User: The target is an alpha/beta hydrolase from an unclassified Sulfurimonas: MKFYSGFSLKNEEYLFEAFLKQGAYTVSGFSYGTIKALKYTQEQLKLGKRVDTLQLLSPVFFEKQGGKFHRVQMMYYTKDRKKYMHNFIKTCFMPYAVKELEFQKEKKEELEELLSYQWSVPDLLELQSKGVNIEVYLGSKDAVIDVEEARKLFLDVATVTYIKEANHFLQLS

The starting design is a 69-residue minibinder: MTLFEEFRESIKDMSPIDQIKAINKMLMSDEEYSDDEEDMFNLLSGSLDLYLSLGSEHPEDEEYMHVGP

Modelled complex:
Amino acid sequence: MKFYSGFSLKNEEYLFEAFLKQGAYTVSGFSYGTIKALKYTQEQLKLGKRVDTLQLLSPVFFEKQGGKFHRVQMMYYTKDRKKYMHNFIKTCFMPYAVKELEFQKEKKEELEELLSYQWSVPDLLELQSKGVNIEVYLGSKDAVIDVEEARKLFLDVATVTYIKEANHFLQLS
Amino acid sequence: MTLFEEFRESIKDMSPIDQIKAINKMLMSDEEYSDDEEDMFNLLSGSLDLYLSLGSEHPEDEEYMHVGP
Repeated sequence: MKFYSGFSLKNEEYLFEAFLKQGAYTVSGFSYGTIKALKYTQEQLKLGKRVDTLQLLSPVFFEKQGGKFHRVQMMYYTKDRKKYMHNFIKTCFMPYAVKELEFQKEKKEELEELLSYQWSVPDLLELQSKGVNIEVYLGSKDAVIDVEEARKLFLDVATVTYIKEANHFLQLS
Repeated sequence: MTLFEEFRESIKDMSPIDQIKAINKMLMSDEEYSDDEEDMFNLLSGSLDLYLSLGSEHPEDEEYMHVGP
């Protein structure tokens, strides 16, 4: 199994043990890490290598947000990086209590990428046609991503598990 | 007097944090300010600079930022 961490995080995959498949041909990503998981899967298939399952845990989804949202986020990040990151983590756990995480230094370019990312339905359909089972996990209380718009897009191209009362970390408490 | 100038006047006596909250609300909810959008961003930037320069923060002030990413 290959796991790609979310923005500013490392080693958080243990939080998703209930959902993660342990097979050698499973690729998984959380939040920002779903972009990397997709890219890795595409690269493996291009090389003729096998991927059975792509798991997207709370995939980044801001496609319906306008340029104002992007500019506001980048302004807050630039003005007070530590406060921005603190509020980001708090929001990830909403509505539940914040839990301990391991962190790595984030890059501004990663934030710009995740805020502007556009999911390609044709690309996802191509993966399916090559035998990749795409699984998407979404929490109904996720305060980070546009969960309802993500659900609409991914229902056409994946098996979507929509977890009532779950937050961005797919936790119920 | 423009809509932007009227808005700026209406918030000028608020605390920096209340100014930030009011500006955020206006930016995110009103597409009719598109012609004044750069002025609104400059106003937000100035209010943030002032807020950050004042030093200590109260826990309730941690909600001044819009939710994201």

Where do they meet?

Expert: The binder's second and third helices lie along the target's Lys68, Arg71, Val72, Met75, Tyr76 and Lys79, a mix of positive and hydrophobic side chains. Its tail reaches target Tyr84, Phe88 and Thr91. Every structure and binding effect here is computed, not measured.

User: Is it correct to say that the binder's Leu44→Ile mutant outperforms the starting design?

Expert: No, it is predicted to underperform badly. Leu44, in the third helix, rests against target Met75, and the mutant has no reliable placement. Isoleucine branches closer to the backbone, which may spoil the fit. The start remains the working design.

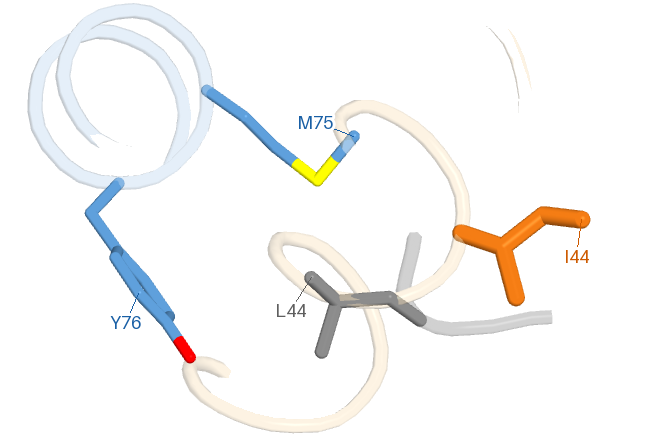
Leu44→Ile is overlaid on the earlier pose, with the old side chain gray, the new one orange, and target Met75 and Tyr76 blue. In every panel, a dashed line is a polar contact in that particular model; only those that persist from model to model count as bonds in the text.

User: In what direction, if any, does Ile20→Leu move binding?

Expert: Sharply downward in the prediction, so Ile20 stays. This second-helix residue only grazes target Tyr76, yet with leucine no convincing complex emerges. So faint a contact does not explain the loss.

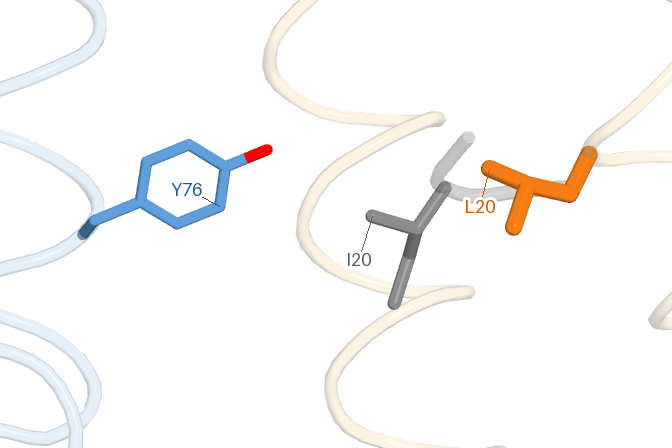
Ile20→Leu is overlaid on the earlier pose beside target Tyr76.

User: What consequence does Leu27→Phe have?

Expert: Predicted binding becomes much weaker, and the mutation is dropped. Leu27, in the second helix, makes a backbone hydrogen bond to target Lys68, while the mutant's position is uncertain. The rigid ring may be too bulky here.

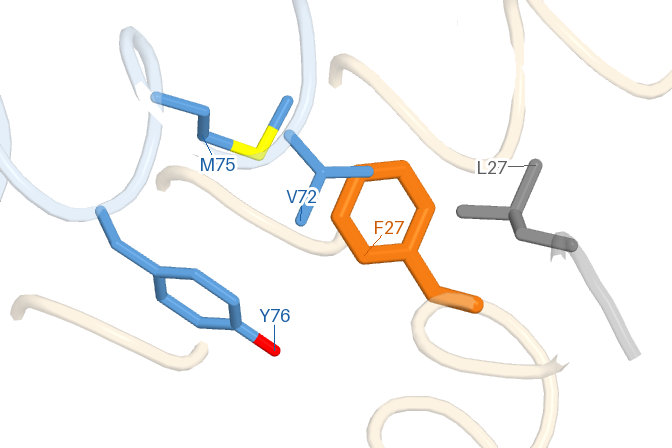
Leu27→Phe is overlaid on the earlier pose near target Val72, Met75 and Tyr76.

User: How do Phe41→Asp, His66→Lys and Gly68→Asn together change affinity?

Expert: They are predicted to raise it greatly, and all three enter the working design. In the third helix, Phe41 lies against target Lys68, Arg71, Val72 and Met75. Asp41 keeps the Met75 contact and forms a salt bridge with Arg71, a plausible match for this positive patch.

In the tail, position 66 trades light contact with target Phe69, Gln73 and Tyr76 for a brush with Met94, and Asn68 makes a backbone hydrogen bond to target Gln73, which glycine only skims. The binder also shifts, with its Met26 and Glu31 replacing Leu27 in backbone bonding to target Lys68. No single mutation can take the credit.

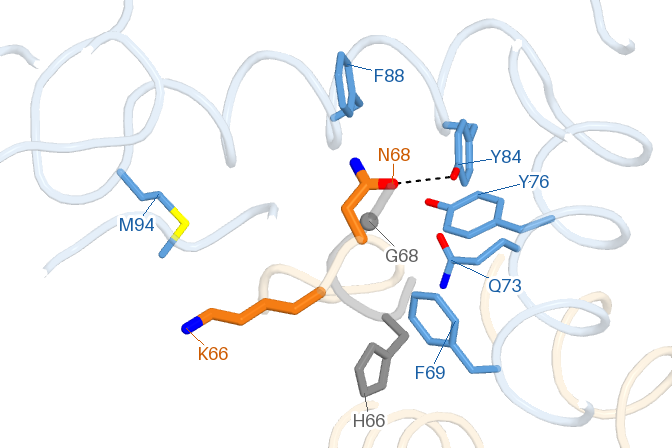
Gly68→Asn and His66→Lys appear with target Phe69, Gln73, Tyr76, Tyr84, Phe88 and Met94.

User: With Met40→Phe, would you call the result a stronger or weaker binder?

Expert: Stronger, as modelled, and it is kept. Met40, in the third helix, hardly reaches target Arg71, whereas phenylalanine lies against both Lys68 and Arg71. The ring probably covers the hydrocarbon stems of those side chains. The gain comes despite binder Asn68 losing its bond to target Gln73.

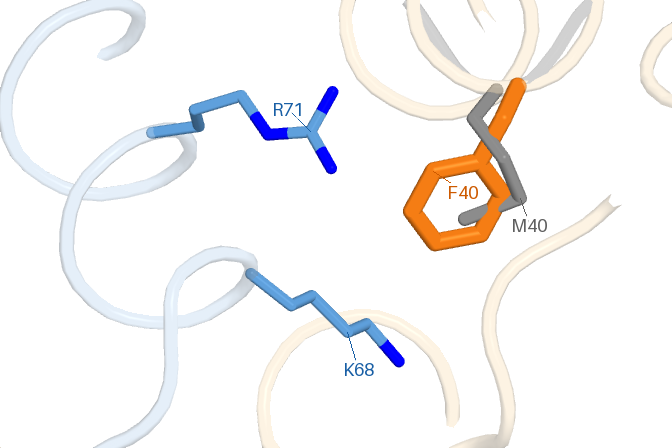
Met40→Phe is shown with target Lys68 and Arg71.

User: Does a mutant with Leu48→Ile, Met65→Val and Val67→His bind better or worse than the working design?

Expert: Far worse by prediction, so none is kept. Leu48, in the third helix, contacts target Met75, Tyr76 and Lys79. In the tail, Met65 meets target Tyr76, and Val67 sits against target Tyr84, Asn87 and Phe88. The mutant has no dependable pose. Reshaping these hydrophobic side chains or making one more polar could be responsible.

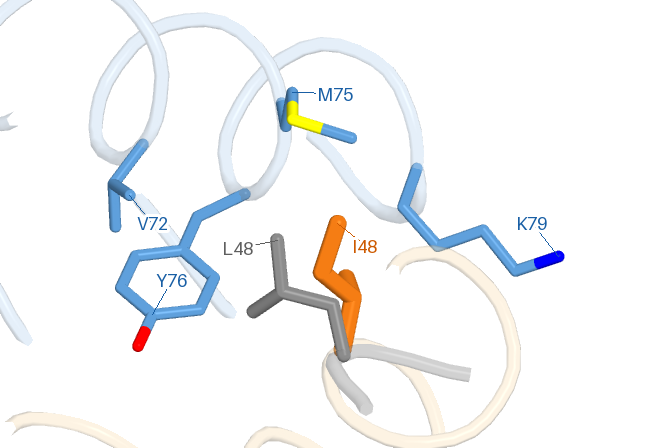
Leu48→Ile is shown with target Val72, Met75, Tyr76 and Lys79.

User: Is it fair to say that Glu37→Val with Asn68→His outperforms the working design?

Expert: No, its computed binding falls far short, and both are dropped. Glu37, in the third helix, lightly touches target Arg71, and binder Asn68 now rests against target Phe62 and Phe69. The mutant cannot be placed with confidence, and either change could be the cause.

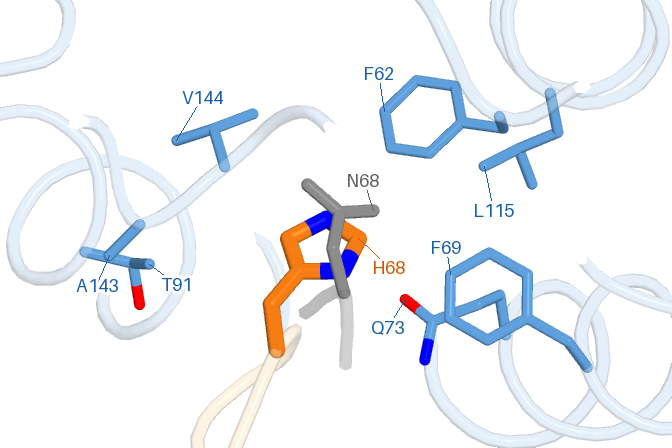
Asn68→His appears with target residues including Phe62, Phe69 and Gln73.

User: Which way, if any, do Asn24→Ser and Asp61→Leu move binding?

Expert: Upward in the prediction, and both are carried forward. These positions, in the second and fourth helices, have no stable contact with the target before or after. Elsewhere, binder Glu62 gains a hydrogen bond to target His86, and binder Met65 leaves target Tyr76. The contacts do not clearly explain the gain.

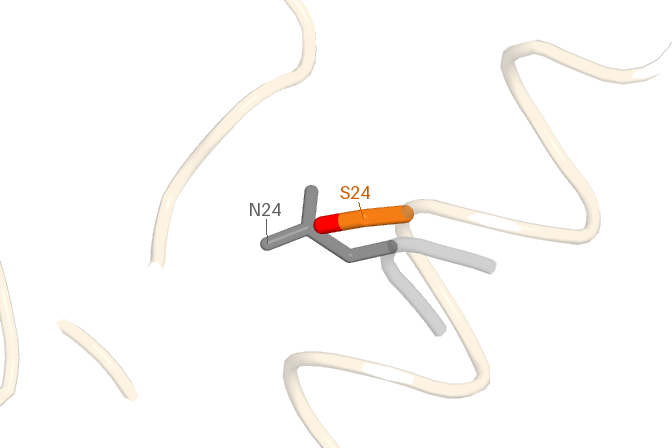
Asn24→Ser is shown with no target residue close enough to draw.

User: What do Glu37→Lys and Leu48→Met do to binding?

Expert: Modelled binding becomes much weaker, so neither stays. In this working design Glu37 forms a salt bridge with target Arg71, which lysine merely grazes. Met48 retains leucine's contacts and adds target Val72, but the binder shifts, and its Leu27 and Met28 come away from target Val72 and Phe69. Charge repulsion is a plausible cause, though methionine may contribute.

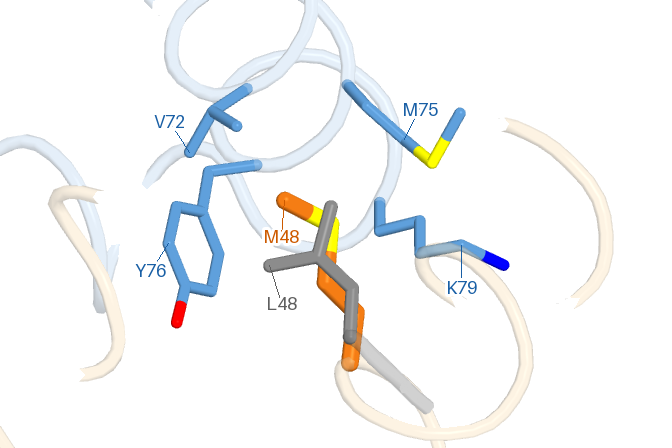
Leu48→Met is shown with target Val72, Met75, Tyr76 and Lys79.

User: How do Tyr51→His, Glu62→Asp and Asn68→Gly change affinity?

Expert: They are expected to lower it greatly and are discarded. Tyr51, in the third helix, leans on target Tyr76, and Glu62, in the fourth, bonds to target His86. Binder Asn68 now hydrogen-bonds to the backbone of target Tyr84 and touches Asn87. The mutant has no trustworthy pose. Shorter side chains might forfeit these polar links, but the effects cannot be separated.

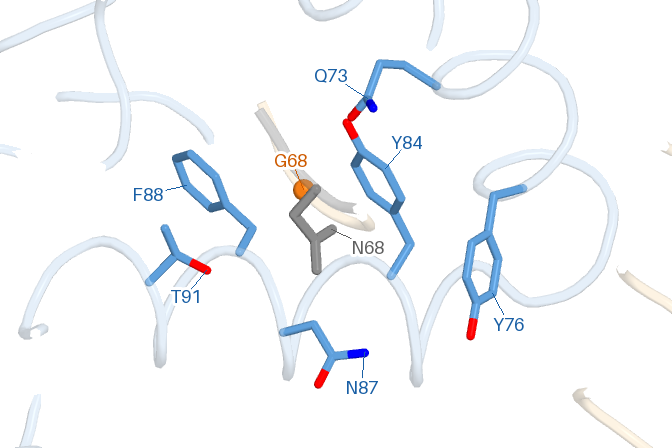
Asn68→Gly appears with target residues including Tyr84, Asn87 and Phe88.

User: Do Phe4→Tyr and Glu9→Asp make a stronger or weaker binder?

Expert: Neither; predicted binding is comparable, and the working design stands. Both are conservative changes in the first helix, with no lasting target contact before or after.

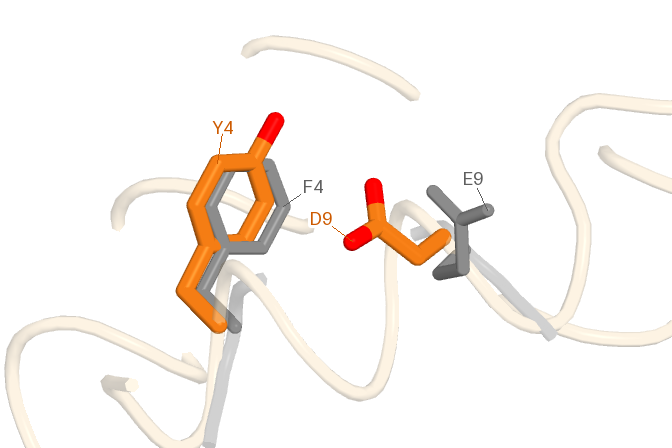
Phe4→Tyr and Glu9→Asp are shown with no target residue within drawing range.

User: Does Glu63→Met with Asn68→Phe bind better or worse?

Expert: Much worse, as computed, so both are left behind. Position 63, in the fourth helix, loses a faint contact with target Lys90. Binder Phe68 meets target Thr91 instead of Tyr84 and Asn87, and the pose shifts, taking binder Leu27 and Met28 off target Val72 and Phe69. Losing asparagine's hydrogen-bonding amide may matter.

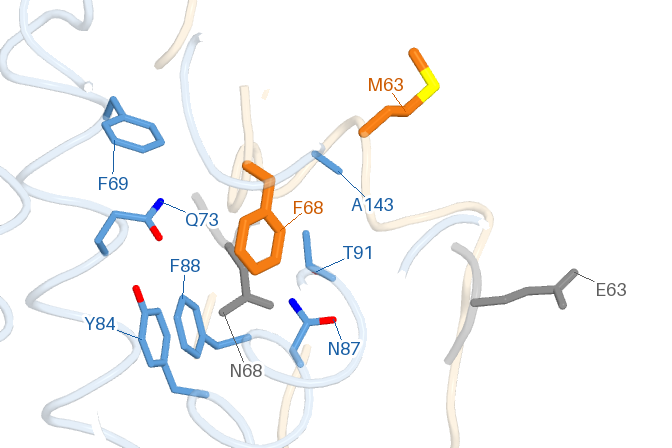
Asn68→Phe and Glu63→Met appear with target residues including Tyr84, Asn87 and Thr91.

User: Is it correct that Ser29→Trp with Asn68→Tyr outperforms the working design?

Expert: No, it is predicted to underperform by a wide margin, and neither is kept. Ser29, in the loop after the second helix, hydrogen-bonds to target Lys68, while tryptophan holds no steady contact. Binder Glu31 and Glu32 also release that lysine, although Asp30 gains a backbone bond to it. Binder Tyr68 loses asparagine's contacts and only skims target Phe69, Gln73 and Thr91. Either ring could be disrupting a polar attachment.

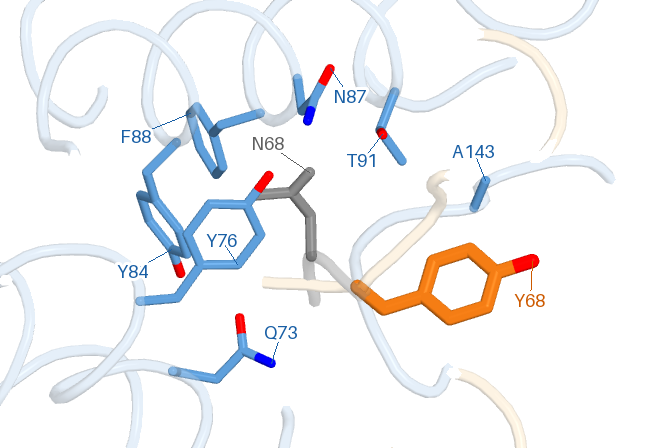
Asn68→Tyr appears with target residues including Gln73, Tyr84, Asn87 and Thr91.

User: In what direction, if any, does Ile23→Met move binding?

Expert: Steeply downward in the prediction, so Ile23 stays. Neither residue at this second-helix position holds on to the target, so the contacts offer no explanation. The binder's own packing may be affected.

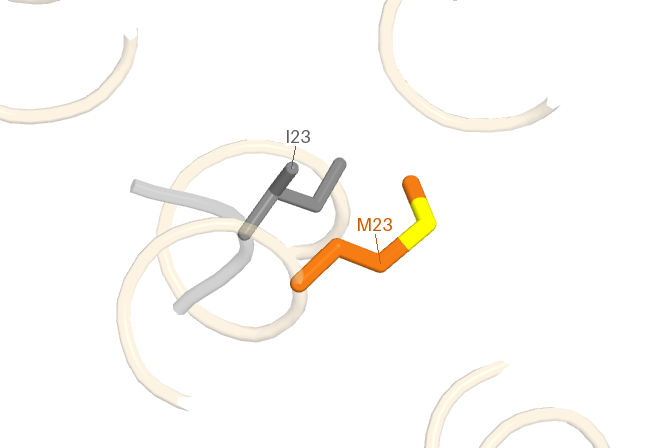
Ile23→Met is shown with the old binder overlaid on the new pose and no target residue near enough to draw.

User: What consequence does Gly55→Val have?

Expert: Essentially none for predicted binding, so the working design is unchanged. Glycine at this third-helix position has no stable contact, and valine just brushes target Lys83. Binder Glu62 switches from target His86 to Asn87, binder Met65 regains target Tyr76, and binder Pro69 leaves target Tyr84. These exchanges may cancel out.

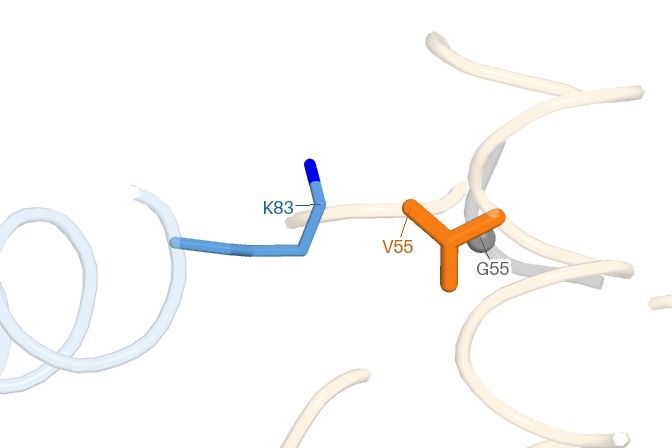
Gly55→Val is shown with target Lys83.

User: How do Asn42→Asp, Tyr51→Leu and Gly55→Val together change affinity?

Expert: They are predicted to raise it, and all three third-helix mutations are kept. Position 42 has no steady target contact either way, Leu51 gives up tyrosine's contact with target Tyr76, and Val55 grazes target Lys83. The exchanges seen with Gly55→Val recur, and binder Glu62 also settles against target Lys83. Since valine alone is neutral, the gain probably needs at least one of the other mutations. Extra negative charge might suit this positive site, but the contacts leave that open.

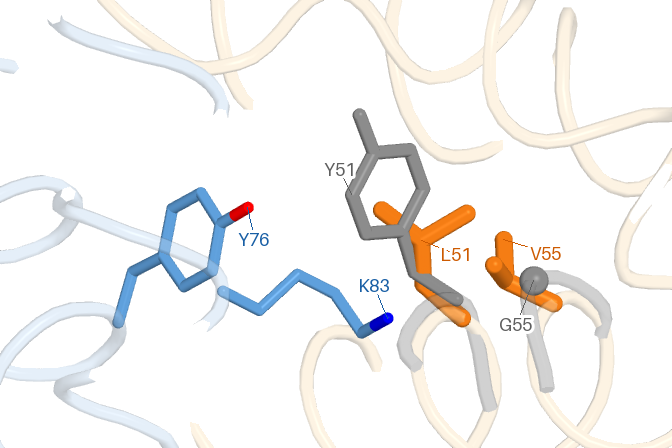
Tyr51→Leu and Gly55→Val are shown with target Tyr76 and Lys83.

User: Which design is best overall?

Expert: This working design, which is predicted to bind far better than the start and has a confidently modelled interface. It carries Asn24→Ser, Met40→Phe, Phe41→Asp, Asn42→Asp, Tyr51→Leu, Gly55→Val, Asp61→Leu, His66→Lys and Gly68→Asn.

Its sequence is: MTLFEEFRESIKDMSPIDQIKAISKMLMSDEEYSDDEEDFDDLLSGSLDLLLSLVSEHPELEEYMKVNP

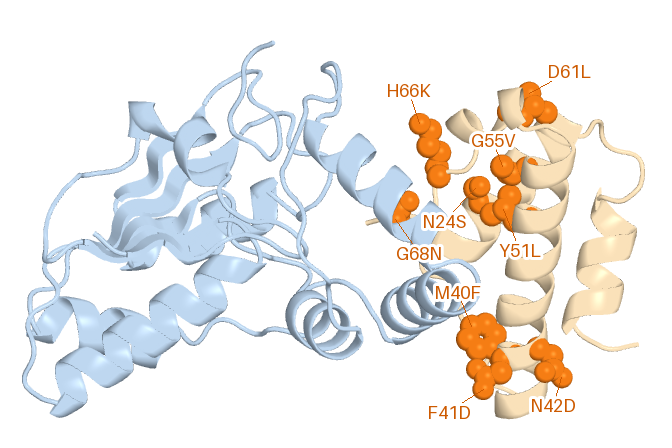
The whole final complex shows the target in pale blue and the binder in pale orange, with side chains that differ from the start as orange spheres.

User: What does this target want from a binder?

Expert: The predictions favor a hydrophobic centre bordered by acidic and polar groups. Binder Leu27, Leu44 and Leu48 cover target Val72, Met75 and Tyr76, with binder Met28, Met65 and Val67 extending the patch. Binder Asp41, Asp49 and Glu62 pair with target Arg71, Lys79 and Lys83, respectively. Target Lys68 takes an aromatic ring from binder Phe40 and hydrogen bonds from binder Met26, Ser29, Glu31 and Glu32. In the tail, they favor asparagine at 68, bonded to the backbone of target Tyr84, although every replacement for it comes with other mutations.

They disfavor Leu44→Ile and Leu27→Phe at the interface, as well as Ile20→Leu and Ile23→Met, mild-looking changes with little or no target contact. On the less direct evidence of combined mutations, they also favor keeping leucine at binder position 48, an acid at 37 and a small polar residue at 29, and avoiding rings or glycine at 68.